Designing a minibinder against an actinomycete YbaB/EbfC protein

The target was a YbaB/EbfC DNA-binding family protein from Actinomycetes.

Target sequence: MSSAMDELEARARAQLDGLREVNEKLAAISVRETSPDDRVTAEVDGVGALTGLWFSPTAHAIGATELGDLVVATASTAAAHAFARRAAVLEDFNESFTELVASRPGGERPRSPIGTTPYSSAS

Starting binder: SEIEELARAAEAFVEALREVRRAKGKSEETRRKARRKARSKGRALNRALKRYEGDKVNDEYFEELLELIDQ

Modelled complex:
Amino acid sequence: MSSAMDELEARARAQLDGLREVNEKLAAISVRETSPDDRVTAEVDGVGALTGLWFSPTAHAIGATELGDLVVATASTAAAHAFARRAAVLEDFNESFTELVASRPGGERPRSPIGTTPYSSAS
Amino acid sequence: SEIEELARAAEAFVEALREVRRAKGKSEETRRKARRKARSKGRALNRALKRYEGDKVNDEYFEELLELIDQ
Repeated sequence: MSSAMDELEARARAQLDGLREVNEKLAAISVRETSPDDRVTAEVDGVGALTGLWFSPTAHAIGATELGDLVVATASTAAAHAFARRAAVLEDFNESFTELVASRPGGERPRSPIGTTPYSSAS
Repeated sequence: SEIEELARAAEAFVEALREVRRAKGKSEETRRKARRKARSKGRALNRALKRYEGDKVNDEYFEELLELIDQ
């Protein structure tokens, strides 16, 4: 009696745990990228938002316009890497989650009732 | 995000199922309220699943889920 309800709760809990795990992995995405000349380091989160920016002591030597361009380039590279990490996390999650969603409540396959839909041509 | 929506809907459903179990031995009014809430949260989760993986979810499966709540 309560065994079926316990299985339903366990199944829903497994789905929730999987969703929480992927959310934690996505929230943990942090990419730090340093420019080739070491003047700029940018850090972004899993949606590419800037979360940190650092300059070497000599960064100003290239001038404000070139420094600004270097910041944008460095942050853009970090964002591209963060997006790749996000895509990989989601790909792994989607493979696992399909199995959690496809499982039937109670863990047994119900039999289809007699009187199924008639066959029809595929369109 | 869609994953955050799914997580919120799943959490609400899990909590509602726990309330149904804890309501055993309580008044009929309390049990009925808990089951109604669980059905509502189950429907919300089903809608979120359809938005995320729409073609993988079928309504026949969802109705079986609701029947288990009523047992």

All structures and binding effects described here are computational predictions, not measurements.

The V20L mutant ranked lower than the starting design, which served as the first baseline. V20, in the binder's first helix, had packed against target M5, but with leucine there the complex could not be modelled reliably. The longer side chain may have been a poor fit beside the methionine.

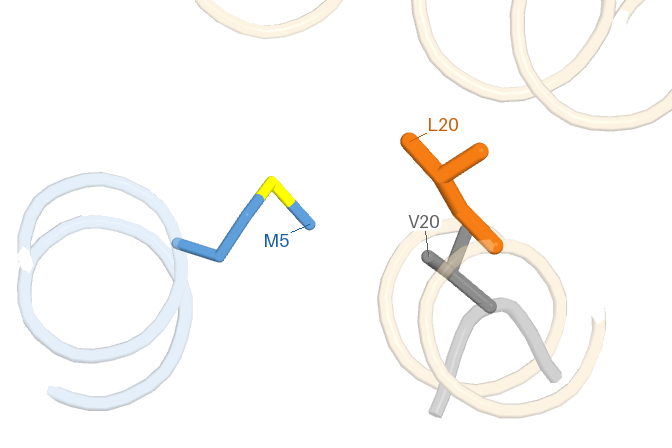
V20L near target M5, with the old side chain in gray, the new one in orange and the target in blue. In every panel, a dashed line is a polar contact in that particular model; the description keeps to bonds found in a majority of the models.

A10E/Y52L/Y61R was predicted to weaken binding greatly and gave no dependable structure. Binder A10 had rested on target L16, Y52 had packed on target F93 and hydrogen-bonded to N94, and Y61 had lain against target R104. A glutamate facing a leucine, a lost hydroxyl and an arginine facing another arginine were all plausible liabilities, but their effects could not be separated.

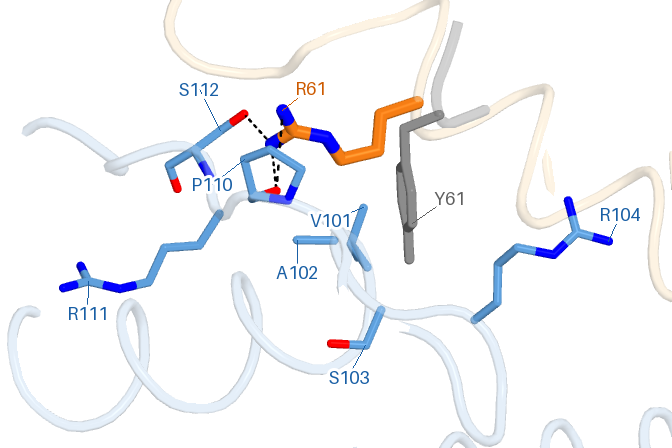
Y61R with the target stretches V101 to R104 and P110 to S112.

With R21H, predicted affinity decreased. The first-helix arginine had formed salt bridges with target D6 and E9, whereas the mutant's placement was uncertain. Histidine is shorter and mostly neutral, so it was probably a poor partner for that acidic pair.

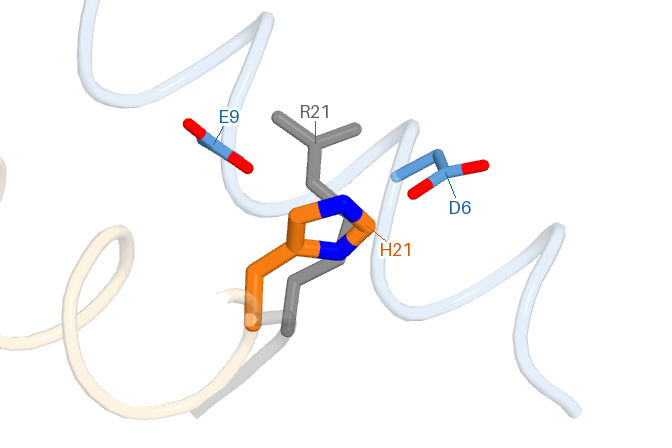
R21H with target D6 and E9.

E4A/L45A/E53H was far inferior by the score. Binder E4 had only grazed target N23, L45 had brushed target Q15, and E53 had lain lightly against target N94, F97 and T98. Such faint contacts did not explain the size of the drop, and the mutant yielded no trustworthy model to inspect.

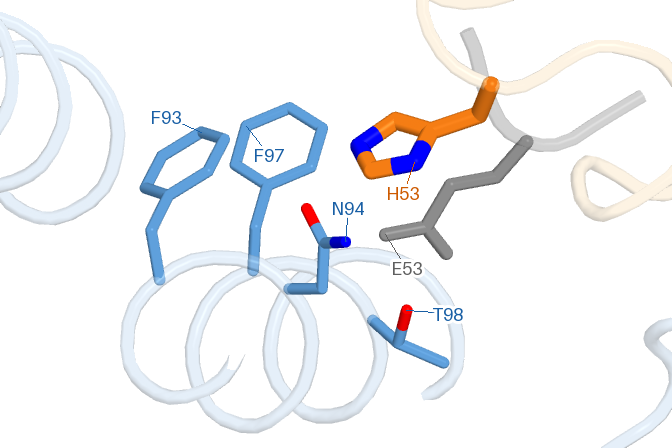
E53H with target F93, N94, F97 and T98.

R21P ranked lower than the baseline and had no well-defined binding mode. Like histidine, proline could not supply arginine's positive charge to target D6 and E9. It also lacks a backbone amide hydrogen and may have disturbed the binder's helix.

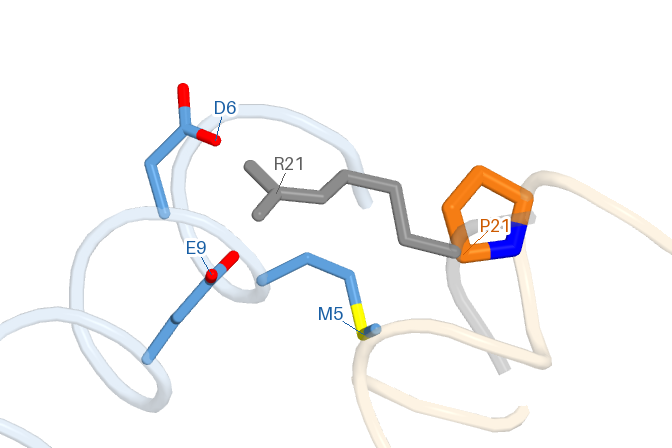
R21P with target M5, D6 and E9.

I69L was predicted to strengthen binding and became the baseline. Near the end of the binder's third helix, isoleucine had scarcely reached target M5 and L8, while leucine packed against both. Moving the branch one carbon away from the backbone apparently suited this hydrophobic patch. Elsewhere, binder R21 gained packing on target M5, Y61 gained it on target E7, and N58 made a backbone hydrogen bond with target V101, although binder I3 left target F93.

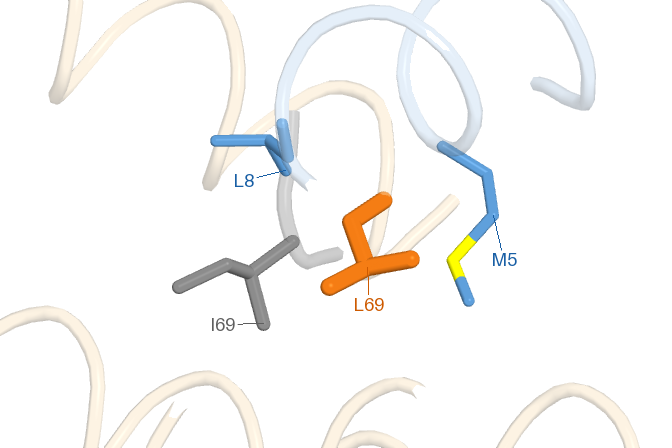
I69L with target M5 and L8.

On this new baseline, Y52M decreased predicted affinity. The second-helix tyrosine had packed on target F93 and N94 and hydrogen-bonded to the latter. Methionine kept F93 and reached F97 but lost N94, and binder Y61 came off target E7. The extra hydrophobic contact seemingly did not make up for the tyrosine's ring and hydroxyl.

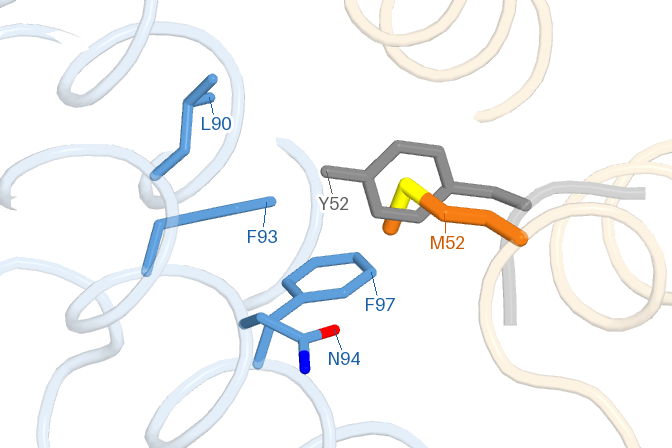
Y52M with target L90, F93, N94 and F97.

R21N ranked far lower, and its position on the target was unresolved. In the baseline, the arginine both packed on target M5 and paired with D6 and E9. Asparagine is polar but short and uncharged, which again suggested that this site needed reach and a positive charge.

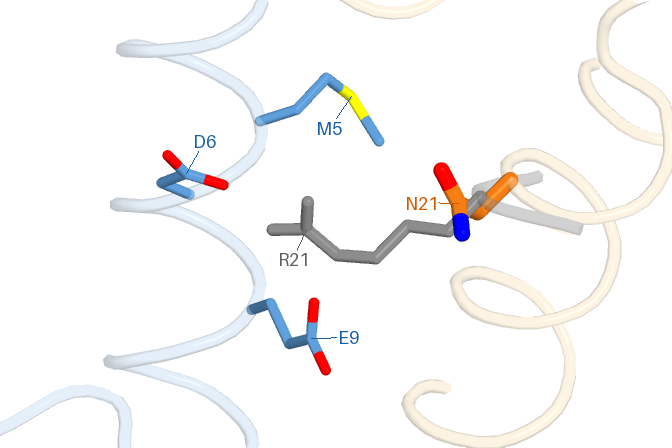
R21N with target M5, D6 and E9.

Predicted affinity fell steeply with E11R/K56D/Y61D, for which no reliable complex emerged. Binder E11 had packed on target L16 and formed a salt bridge with R20, and the loop residue K56 had touched target T98. Binder Y61 had hydrogen-bonded to target E7 and packed on E7, R11, R104 and P105. Reversing the charge opposite R20 and removing a well-engaged ring could each have contributed.

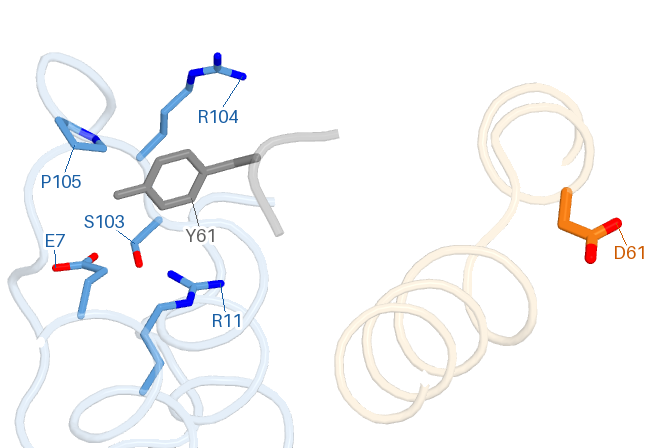
Y61D, laid onto the baseline's pose, with target E7, R11, S103, R104 and P105.

L6F was far inferior by the score. The first-helix leucine had packed on target L19, and the phenylalanine mutant could not be placed with confidence. Since both side chains are hydrophobic, the larger, rigid ring was the likely problem.

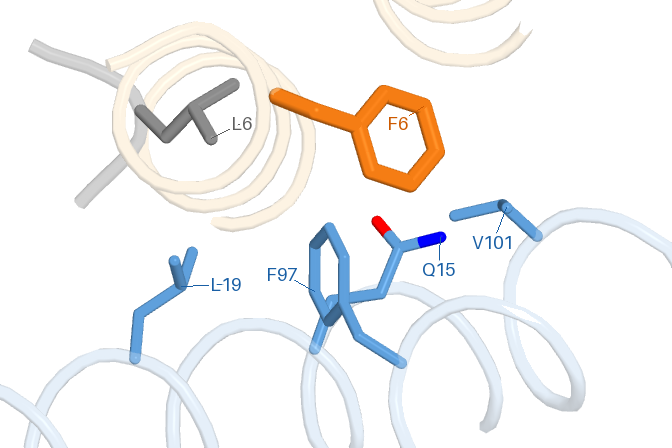
L6F, laid onto the baseline's pose, with target Q15, L19, F97 and V101.

A7I increased predicted affinity and was carried forward alongside I69L. The alanine, next along the same helix, had made only marginal contact with target L16, L19 and N23. Isoleucine packed on all of them and on R20, apparently filling space that a methyl group had left open. Binder V57 also gained contact with target V101.

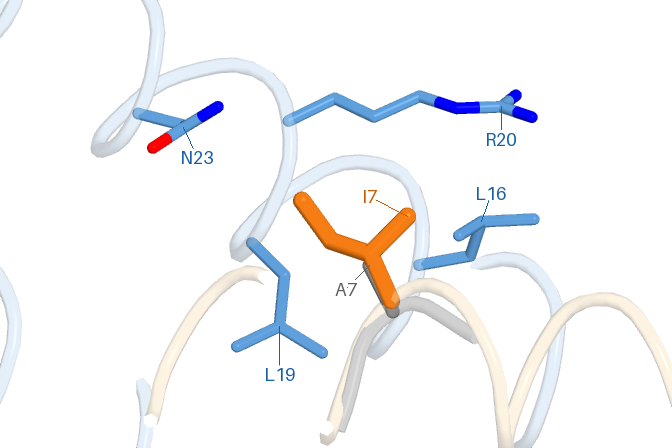
A7I, with the old binder laid onto the new pose, among target L16, L19, R20 and N23.

V57I ranked lower than this baseline. Either side chain packed from the binder's loop onto target V101, but with isoleucine, binder L49 lost its packing on V101 and N58 lost its backbone hydrogen bond to it. Binder Y61 also left target R11. The added carbon may have pushed the loop and its neighbours out of position.

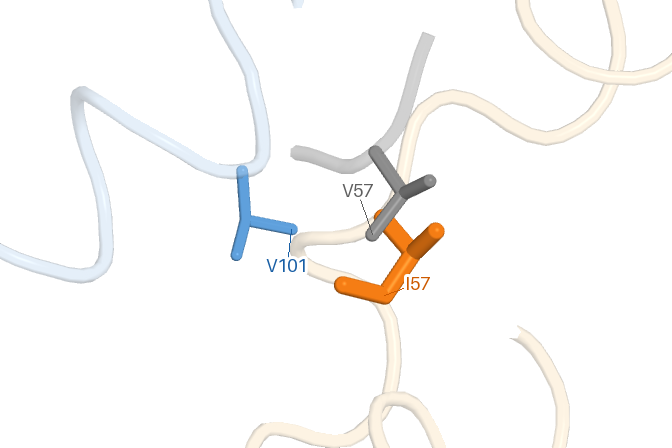
V57I with target V101.

Y52F/K56R/Y61D was predicted to weaken binding. Binder Y52 had no persistent target contact in this baseline, and phenylalanine there packed on target F93. At binder position 56, a hydrogen bond to target T98 replaced packing on T98 and R111, while D61 kept none of the tyrosine's contacts with target E7, R11, R104 and P105. The binder shifted, and its I7, R18 and R21 lost interactions with target L16, E9 and M5, respectively. Y61D was a reasonable suspect, though it was never tested alone.

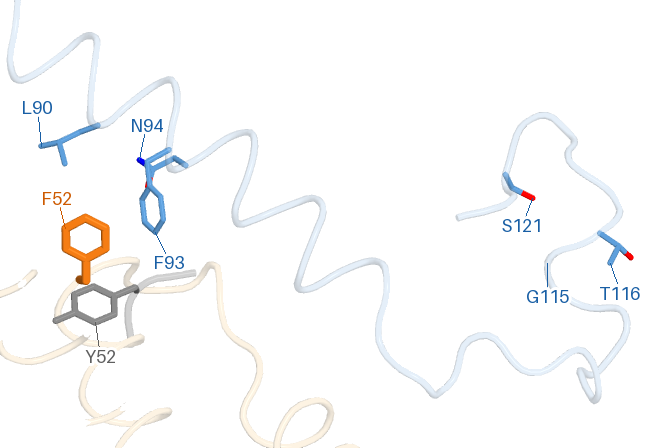
Y52F with target L90, F93, N94, G115, T116 and S121.

R18E left predicted affinity essentially unchanged, and the baseline was kept. The first-helix arginine had formed a salt bridge with target E9 while sitting near the like-charged R13. Glutamate reversed this arrangement, pairing with R13 and sitting near E9. One attraction and one repulsion remained, which probably accounted for the tie.

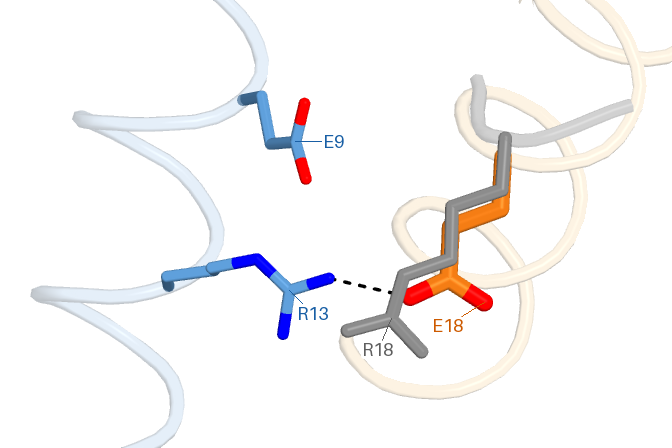
R18E with target E9 and R13.

F13N/L49F/K56E ranked about level with the baseline and was not adopted. Binder F13 had packed on target L8 and A12, whereas asparagine only skimmed A12. In the second helix, F49 retained leucine's contacts with target F97 and V101 and added Q15, while binder E56 no longer held target T98 or R111. As the binder moved, its V14 gained target L16, its I7 lost L16, and its R18 and E53 lost their bonds to target E9 and T98. Gains and losses may have offset each other.

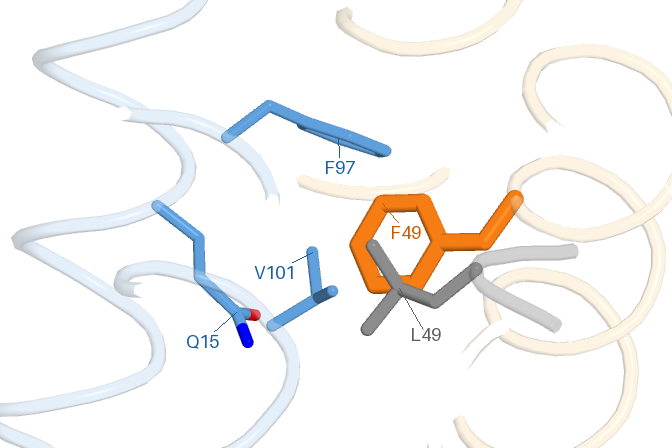
L49F with target Q15, F97 and V101.

E4S/I7M/R21S produced a large decrease in predicted affinity. Binder S4 grazed target N23 much as glutamate had, and M7 kept target L19, R20 and N23 but missed L16. Binder S21 lost the salt bridges to target D6 and E9 and hardly reached M5. Binder Y52 gained packing on target N94, but E11, F62 and L65 lost theirs on target R20, L8 and A4, respectively. The result was consistent with the earlier replacements of binder R21, although the other edits may have shared the blame.

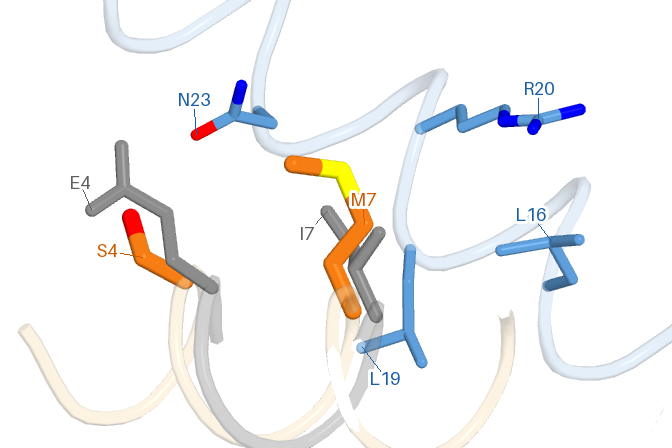
I7M and E4S with target L16, L19, R20 and N23.

L45Y/E53M/L65Y was superior by the score and became the baseline. In the second helix, Y45 hydrogen-bonded to target Q15, which leucine had only brushed. Binder M53 gave up glutamate's hydrogen bond to target T98 but packed on F97, T98 and V101, a largely nonpolar surface that should suit methionine. In the third helix, L65 had packed on target A4, E7 and L8; tyrosine kept L8, reached R11, R104 and P105, and hydrogen-bonded to R11. The pose changed, costing binder I7, F13 and V14 their packing on target L16, L8 and R13, respectively. The improvement could be credited only to the edits together.

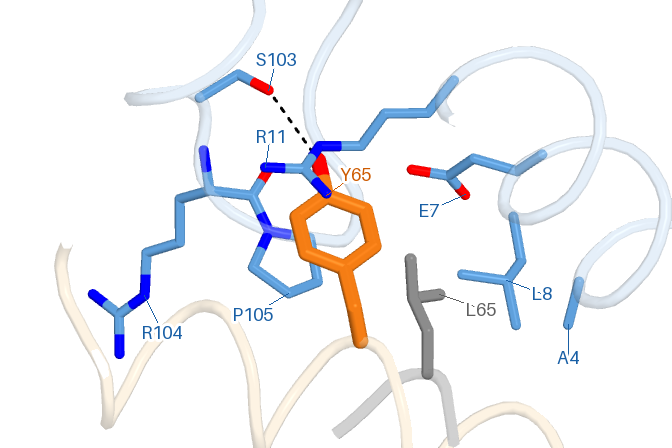
L65Y with target A4, E7, L8, R11, S103, R104 and P105.

The best design overall carried A7I/L45Y/E53M/L65Y/I69L. It ranked far higher than the starting binder, and its interface was predicted with confidence.

Final binder: SEIEELIRAAEAFVEALREVRRAKGKSEETRRKARRKARSKGRAYNRALKRYMGDKVNDEYFEEYLELLDQ

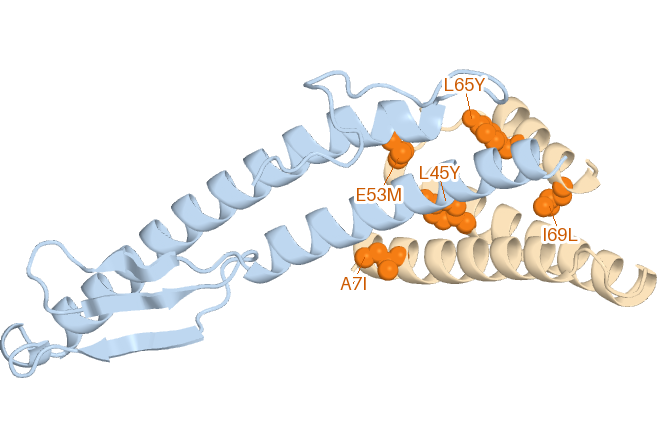
The final complex, with the target in pale blue, the binder in pale orange and the side chains that differ from the start as orange spheres.

The predictions favored a binder that covered the target's N-terminal helix with closely fitted hydrophobic side chains. Binder I7 worked better than alanine against target L19, R20 and N23, and L69 better than isoleucine against target M5 and L8. Extra bulk was disfavored at binder L6, V20 and V57. Among the charges, the clearest preference was for binder R21 opposite target D6 and E9, since every mutant replacing it ranked lower. Binder E11 opposite target R20 also appeared worth keeping, on less direct evidence, while position 18 accepted either charge.

Across the rest of the site, the predictions favored nonpolar side chains at binder positions 49 and 53 against target F97 and V101, and tyrosines that combined a ring with a hydrogen-bonding group: Y45 at target Q15, Y52 at N94 and Y65 at R11, with Y61 packed on target R104. Support for positions 45, 53, 61 and 65 came only from combined edits. With that caution, the changes to avoid were overfilling snug hydrophobic contacts, removing the positive charge at binder position 21, and replacing the tyrosines at positions 52 and 61.